# Substitutions in a minibinder against a streptococcal DUF5067 protein

The surface covered by the binder lay across several β-strands and adjoining loops of a DUF5067 domain-containing protein from Streptococcus. It mixed small polar side chains with aromatic and charged ones.

Target sequence: MKAGKDSAKSIMKTYGKASDAQMSGDDLSMTYSGKDYSEHVYLTFKKQYDGTFILSHASGNFPTDAVQTDDSYKSDWTKEQFDALNKGDYSNPSNGTKLEDILKDHPKASNAEYTISTVREGEFKKELSVSYNDFKAEDGKLKSVYLSFDTTEDGDTFYLTYKSGPDGD

Starting sequence of the 73-residue binder: HRRERRSYLLIQFHVDRDGRVRISREVIPRITEEEFEAIVRQLGRPVRRDEESVTGYALGDEGVVYWILRRLR

Backbone model:
Amino acid sequence: MKAGKDSAKSIMKTYGKASDAQMSGDDLSMTYSGKDYSEHVYLTFKKQYDGTFILSHASGNFPTDAVQTDDSYKSDWTKEQFDALNKGDYSNPSNGTKLEDILKDHPKASNAEYTISTVREGEFKKELSVSYNDFKAEDGKLKSVYLSFDTTEDGDTFYLTYKSGPDGD
Amino acid sequence: HRRERRSYLLIQFHVDRDGRVRISREVIPRITEEEFEAIVRQLGRPVRRDEESVTGYALGDEGVVYWILRRLR
């Protein structure tokens, strides 16, 4: 599946109806479930002058060796640890907490994946998404932590750019 | 004994204060109805519910998280 080449109509014929859809300006965001319960795709489309929608972003599950995952993940996050995380920003990502430092205390996650976004034709941005979900977490541990990291241009270093944490954060 | 456990897909749209959207997903395997309802309460404010899914949102300091918790077969 490639940005700019697939239409929403073509994708619906291949994978069936979208599970959920949301409009924001000219963007249509869809969560798309196939006929198989284990298969899901997240898509954003750009509305064209003729009213059709052309794929502008796709998220896929790509293997990563940056973070180890565990099907039986048990939370090791405290609120103090979460609050201590520093987000970088687009103009100065090196101010963000580094992935390598986070992994010292939280070496395994419940899920991790690379997401590659099309910035423009032929240009890509790579992000690392790391989820620490344990809905049965013990008292004093966070049940849900989500972190997103941007990389340097060479892809060797990951800096935190987004964090979402406990109970309504 | 047979147990009524079902697997679910959690999809979250993390919308930060600048409007940037990040999408995460996770399979939550083989949970009971009671565990499912506890997760719905933890996720935040459910706004739509049908036989296959619950959709809702959570407000936080970092922005809004829209979530979908969908039953797998």
């Amino acid at each position: 599946m490639k940005a700019g080449k697939d239409s929403a109509k073509s994708i619906m014929k291949t994978y069936g109806k979208a599970s959920d859809a949301q409009m924001s300006g000219d963007d249509l965001s869809m969560t798309y479930s196939g006929k198989d319960y284990s298969e899901h795709v997240y898509l954003t489309f750009k509305k064209q002058y003729d009213g059709t929608f052309i794929l502008s972003h796709a998220s896929g599950n790509f293997p990563t060796d940056a973070v180890q995952t565990d099907d039986s993940y048990k939370s090791d996050w405290t609120k103090e640890q979460f609050d201590a995380l520093n987000k970088g920003d687009y103009s100065n990502p090196s101010n963000g907490t580094k992935l390598e430092d986070i992994l010292k205390d939280h070496p395994k996650a419940s899920n991790a994946e690379y997401t590659i976004s099309t910035v423009r034709e032929g240009e890509f941005k790579k992000e690392l998404s790391v989820s620490y979900n344990d809905f049965k977490a013990e008292d004093g541990k966070l049940k849900s932590v989500y972190l997103s990291f941007d990389t340097t241009e060479d892809g060797d270093t990951f800096y935190l750019t987004y964090k979402s944490g406990p109970d309504g954060d | 004994h047979r147990r009524e456990r079902r697997s679910y897909l959690l999809i979250q749209f993390h919308v930060d204060r600048d409007g940037r959207v990040r999408i995460s997903r996770e399979v939550i395997p083989r949970i009971t109805e009671e565990e499912f309802e506890a997760i719905v309460r933890q996720l935040g404010r459910p706004v739509r519910r049908d036989e296959e899914s619950v959709t809702g949102y959570a407000l936080g300091d970092e922005g809004v998280v829209y979530w979908i918790l969908r039953r797998l077969r």

All structures and outcomes here were computed, and none was confirmed by experiment. Each design was made from the best one so far, the incumbent, and compared with it. Substituted residues always belong to the binder.

## Methionine in place of His14, glutamine in place of Arg22

Consider methionine in place of His14 and glutamine in place of Arg22. Relative to the starting design, predicted affinity was lowered. These positions lay on strands 1 and 2, but neither binder could be placed reliably on the target, so no contacts explained the drop. Both substitutions were discarded.

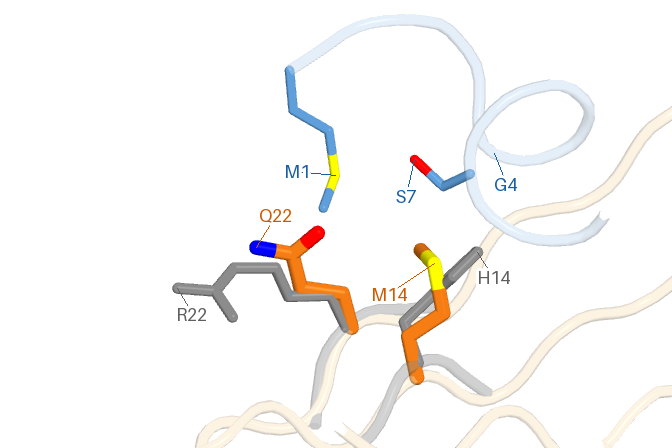
Gln22 and Met14 with target Met1, Gly4 and Ser7, the old binder laid onto the new pose (old side chains gray, new ones orange, target residues blue). Here and below, any dashes link polar atoms that lie close in one sampled model; a bond that most other predictions lack is treated as absent in the text.

## Aspartate in place of Gly60, phenylalanine in place of Tyr66

With aspartate in place of Gly60 and phenylalanine in place of Tyr66, modelled binding was weaker than for the incumbent. Strand 4 gained a charge and strand 5 lost a hydroxyl, but the docking remained too uncertain to interpret. The starting design stayed.

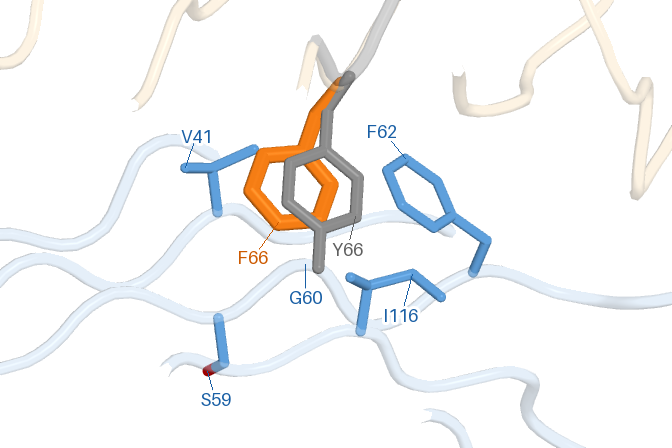
Phe66 with target Val41, Phe62 and Ile116, the old binder laid onto the new pose.

## Glutamate in place of Arg25, glutamine in place of Leu72

This design carried glutamate in place of Arg25 and glutamine in place of Leu72; predicted affinity decreased. The pair reversed a charge on strand 2 and made a loop more polar. Again there was no trustworthy interface to inspect, and neither was kept.

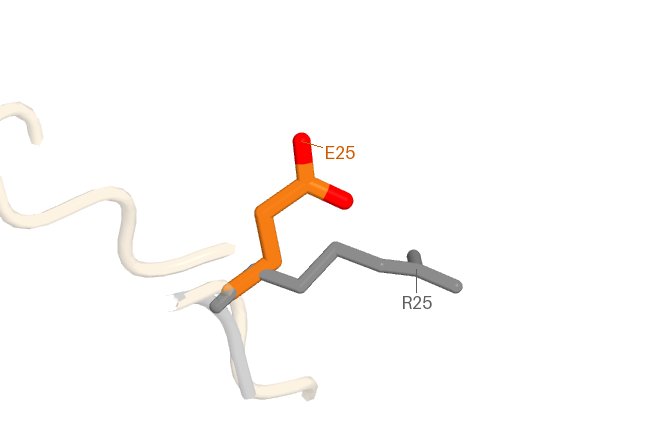
Glu25, the old binder laid onto the new pose, with no target residue near enough to draw.

## Phenylalanine in place of Ser24

Consider phenylalanine in place of Ser24. Predicted affinity was raised greatly, and this design became the incumbent. The binder now took up a well-defined position, with the new ring on strand 2 lying against target Ser129, Val130, Tyr146, Leu147 and Tyr162. As the only substitution, it earned the credit. The ring probably anchored the binder by burying aromatic and aliphatic surface that serine was too small and polar to cover.

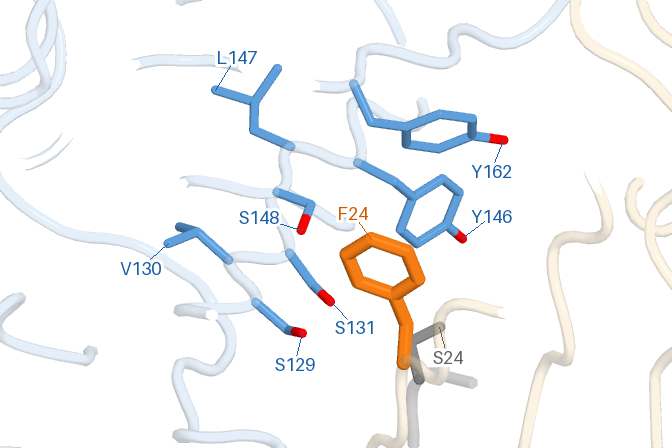
Phenylalanine in place of Ser24, with target Ser129, Val130, Tyr146, Leu147 and Tyr162.

## Glutamate in place of Phe13, alanine in place of Ile39

With glutamate in place of Phe13 and alanine in place of Ile39, computed binding was stronger, and both were carried forward. On strand 1, Phe13 had touched target Tyr42, whereas glutamate found no lasting partner. On helix 1, alanine preserved isoleucine's contact with target Phe135.

Binder Ile23 and Arg25 also released target Tyr42 and His40, respectively, while binder Glu26 met target Asn111. The patch around target Tyr42 therefore seemed dispensable, though the gain could not be assigned to either substitution.

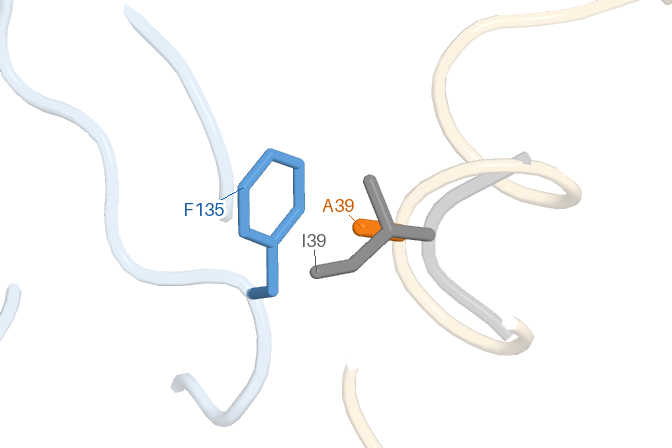
Alanine in place of Ile39, with target Phe135.

## Methionine in place of Gln12, arginine in place of Gln42

This design carried methionine in place of Gln12 and arginine in place of Gln42; expected affinity decreased, and the pair was dropped. On strand 1, methionine still touched target Tyr146 but lost glutamine's hydrogen bond to it. On helix 1, arginine stayed against target Phe135 and Lys143 and added a salt bridge to target Asp169. The lost hydrogen bond, or a positive charge beside the lysine, may have outweighed that bridge.

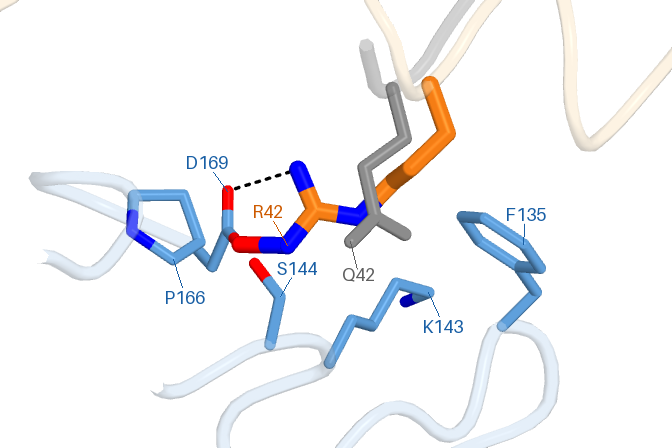
Arginine in place of Gln42, with target Phe135, Lys143 and Asp169.

## Valine in place of Glu35, isoleucine in place of Leu72

Consider valine in place of Glu35 and isoleucine in place of Leu72. Predicted affinity was neither clearly raised nor lowered, so the incumbent stayed. On helix 1, valine remained against target Lys136 without glutamate's salt bridge. In the loop, isoleucine met target Tyr37 as leucine had. The bridge seemed to contribute little, as is common when water competes for surface charges.

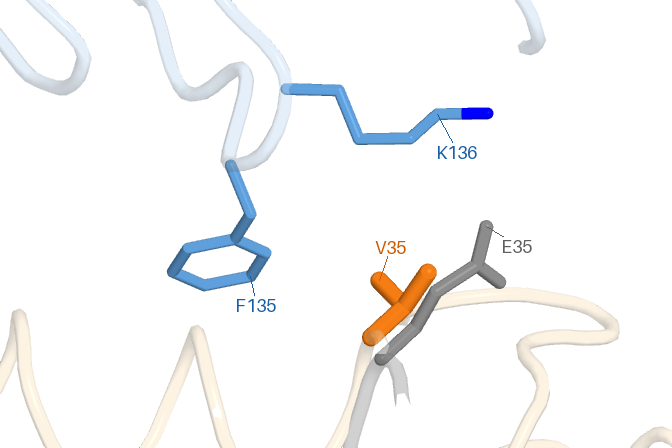
Valine in place of Glu35, with target Phe135 and Lys136.

## Leucine in place of Val21, arginine in place of Phe24

With leucine in place of Val21 and arginine in place of Phe24, modelled binding was weaker. On strand 2, Val21 had grazed target Ser117, while Leu21 made a backbone hydrogen bond with target Thr118. Arginine formed a salt bridge with target Glu113 and a hydrogen bond to Ser131, but gave up the ring's contacts with target Val130, Leu147 and Tyr162. The binder shifted, and its Gln12 left target Tyr146. New polar bonds apparently did not repay the lost hydrophobic packing, and neither substitution was kept.

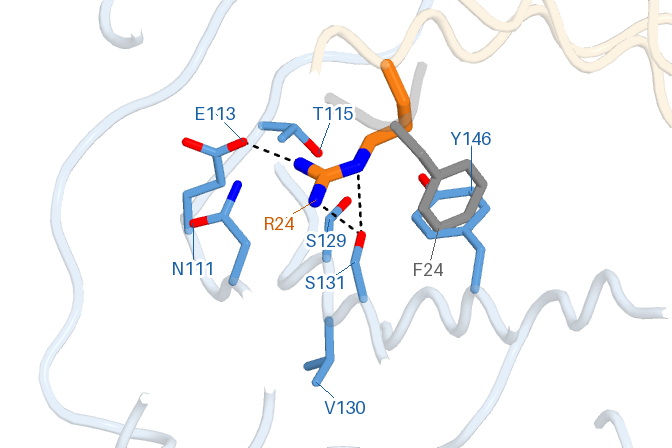
Arginine in place of Phe24, with target Glu113, Ser129, Ser131 and Tyr146.

## Leucine in place of Arg22

This design carried only leucine in place of Arg22; predicted affinity decreased. Arginine had both rested on target Tyr162 and formed a salt bridge with target Glu127. Leucine preserved just the tyrosine contact, suggesting that a polar link to the glutamate mattered. Arginine was retained.

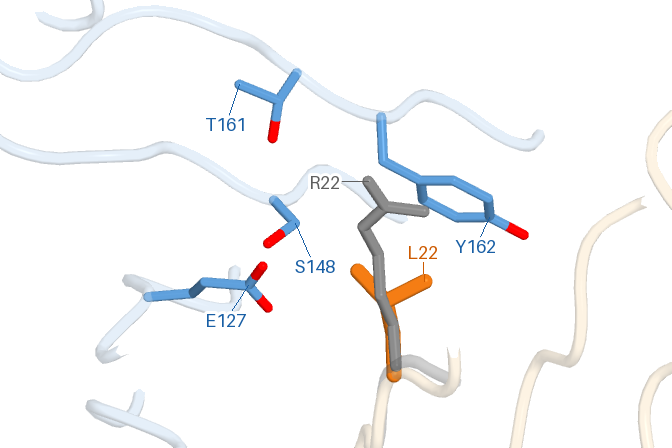
Leucine in place of Arg22, with target Glu127 and Tyr162.

## Threonine in place of Glu26, proline in place of Val27

Consider threonine in place of Glu26 and proline in place of Val27. Computed affinity was raised, and both strand 2 substitutions joined the incumbent. Glutamate had hydrogen-bonded to target Ser110 and touched Asn111 and Asn133. The shorter threonine bonded to target Ser131 and stayed against Asn133. Valine had touched target Tyr37, whereas proline lay against target Asn111.

Binder Arg25 and Leu72 also lost contacts with target Tyr37, and binder Asp61 no longer sat near the like charge of target Asp167. A closer fit to the neutral polar surface, or less repulsion, may have explained the joint gain.

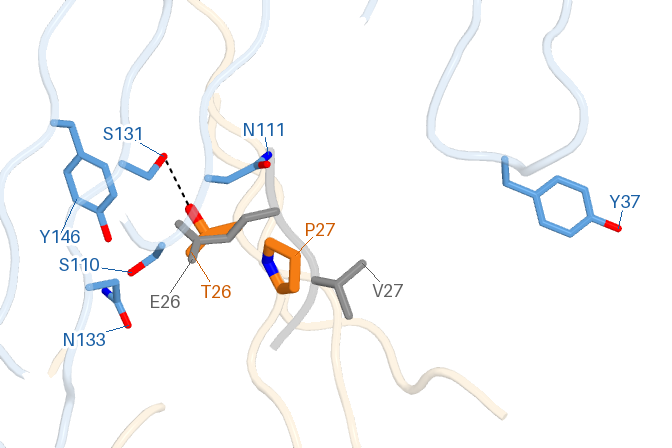
Thr26 and Pro27 in place of glutamate and valine, with target Tyr37, Asn111, Ser131 and Asn133.

## Threonine in place of His14, glutamate in place of Thr26

With threonine in place of His14 and glutamate in place of Thr26, predicted binding was much weaker, and the incumbent stayed. Histidine had lain against target Tyr146 and Tyr162, hydrogen-bonding to the latter; threonine held neither. Glutamate bonded to target Ser110, Ser131 and Asn133, but the binder moved, its Phe24 leaving target Val130 and its Arg20 losing a salt bridge to target Glu127. Earlier incumbents had tolerated Glu26, making the missing histidine the likelier cause, though it was not tested alone.

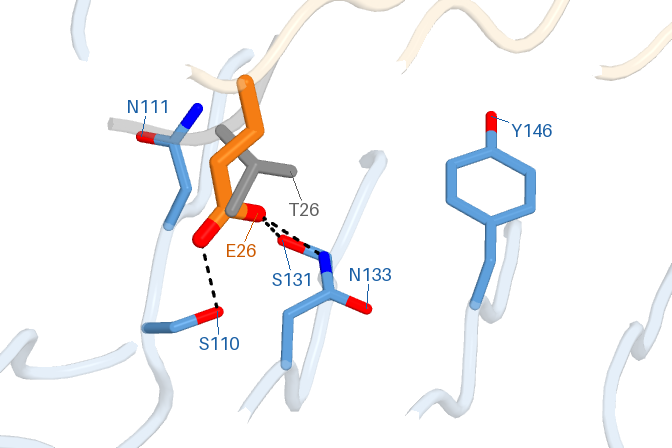
Glutamate in place of Thr26, with target Ser110, Asn111, Ser131 and Asn133.

## Asparagine in place of Arg22, arginine in place of Val65

This design carried asparagine in place of Arg22 and arginine in place of Val65; expected affinity decreased sharply. The binder no longer docked reliably. Asparagine may have been too short to span target Glu127 and Tyr162. Val65, on strand 5, had made no persistent target contact, so arginine there might instead have disturbed the binder's fold. Both were discarded.

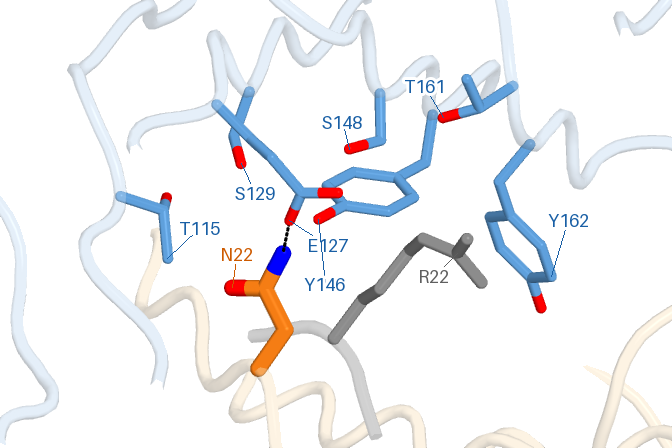
Asparagine in place of Arg22, with target Glu127, Ser148 and Tyr162.

## Leucine in place of Phe24, glycine in place of Ala39

Consider leucine in place of Phe24 and glycine in place of Ala39. Predicted affinity was lowered greatly, and neither was kept. In a shifted complex, leucine lost target Leu147 and Tyr162 and reached toward target Asn111, Ala112 and Glu113. Binder His14 and Arg22 also lost interactions with target Tyr162. Glycine only brushed target Phe135, where alanine had packed, and may have loosened the helix. Either substitution could have done the damage.

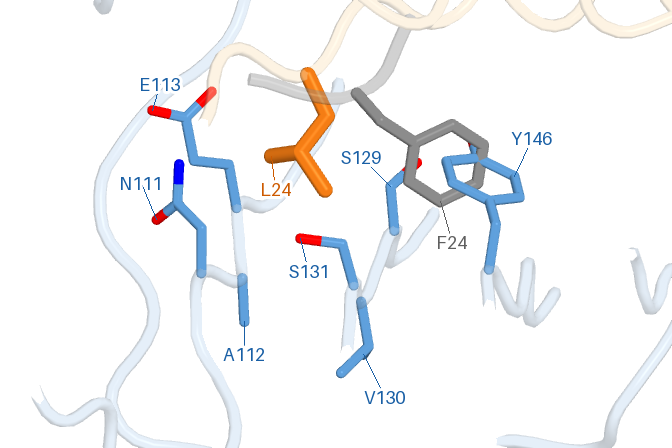
Leucine in place of Phe24, with target Asn111, Glu113, Val130 and Tyr146.

## Tryptophan in place of Asp16

With tryptophan in place of Asp16, modelled binding was much weaker, and aspartate was retained. This strand 1 residue had no stable target partner, yet replacing it left the binder's placement uncertain. The contacts did not explain why. The bulky ring may have crowded the interface, or aspartate may have supported the binder's own structure.

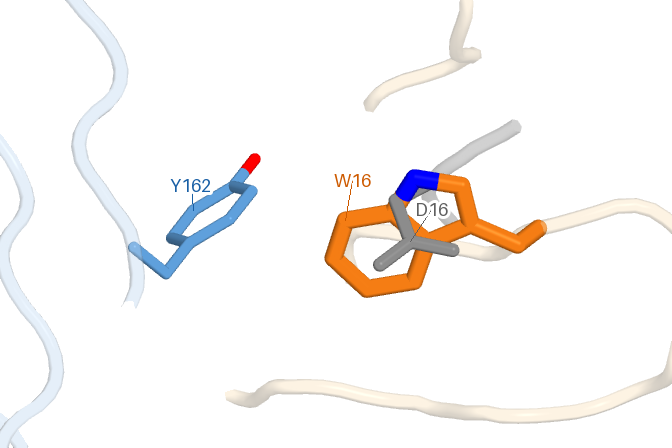
Tryptophan in place of Asp16, laid onto the earlier design's pose, with target Tyr162.

## Glutamate in place of Gln42, glutamine in place of Glu62

This design carried glutamate in place of Gln42 and glutamine in place of Glu62; predicted affinity roughly matched that of the incumbent, which stayed. Position 42 exchanged a hydrogen bond to the backbone of target Phe135 for a salt bridge with target Lys143. Loop position 62 traded its salt bridge with target Lys87 for a hydrogen bond and also touched target Tyr162. These exchanges may have cancelled out, or each mattered little.

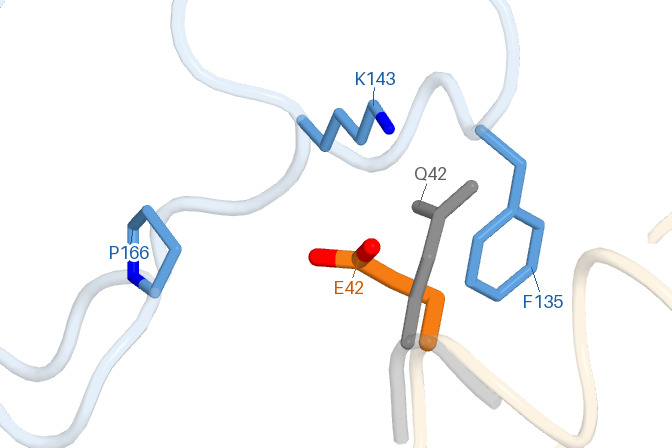
Glutamate in place of Gln42, with target Phe135, Lys143 and Pro166.

## Tryptophan in place of Arg22, histidine in place of Gln42

Consider tryptophan in place of Arg22 and histidine in place of Gln42. Computed affinity was essentially unchanged, and neither was adopted. Tryptophan replaced the salt bridge to target Glu127 with a hydrogen bond and lay against target Ser148 and Tyr162. Unlike leucine, it seemed able to fill both of arginine's roles. Histidine stayed against target Phe135 and Lys143, with its hydrogen bond going to target Ser144.

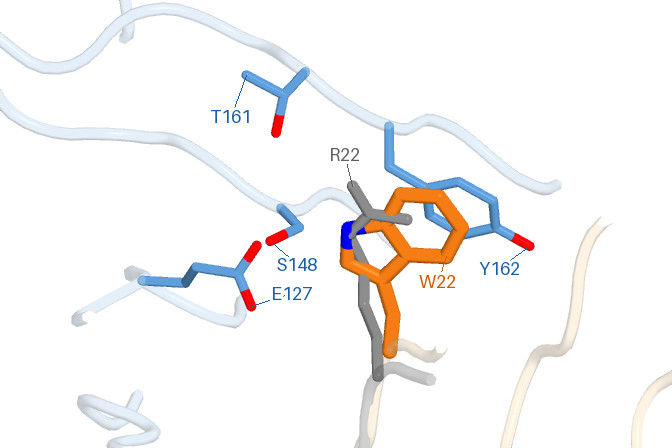
Tryptophan in place of Arg22, with target Glu127, Ser148 and Tyr162.

## What the predictions favored

The best design was the one that introduced Thr26 and Pro27, on top of Phe24, Glu13 and Ala39. It had a confidently modelled interface and was predicted to bind far better than the start.

Final sequence: HRRERRSYLLIQEHVDRDGRVRIFRTPIPRITEEEFEAAVRQLGRPVRRDEESVTGYALGDEGVVYWILRRLR

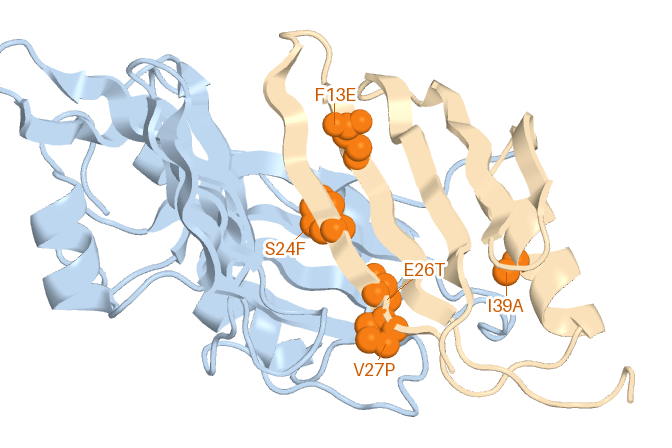
The whole final complex, target pale blue and binder pale orange, with side chains that differ from the start as orange spheres.

Above all, the predictions favored phenylalanine at binder position 24, against target Val130, Tyr146, Leu147 and Tyr162. Around it, they appeared to prefer histidine at 14 for the same tyrosines, and a large side chain at 22 that could cover target Tyr162 while bonding to Glu127. Threonine and proline at 26 and 27 together suited target Ser131, Asn133 and Asn111. On the helix, alanine at 39 sufficed against target Phe135, and position 42 tolerated glutamine, glutamate or histidine in the combinations tried.

The predictions disfavored leucine at 22 and tryptophan at 16. Paired substitutions also argued, less directly, against arginine or leucine at 24, threonine at 14 and glycine at 39. Designs that added salt bridges did not improve predicted binding, and trading away the packing on the target's tyrosines was the main thing to avoid.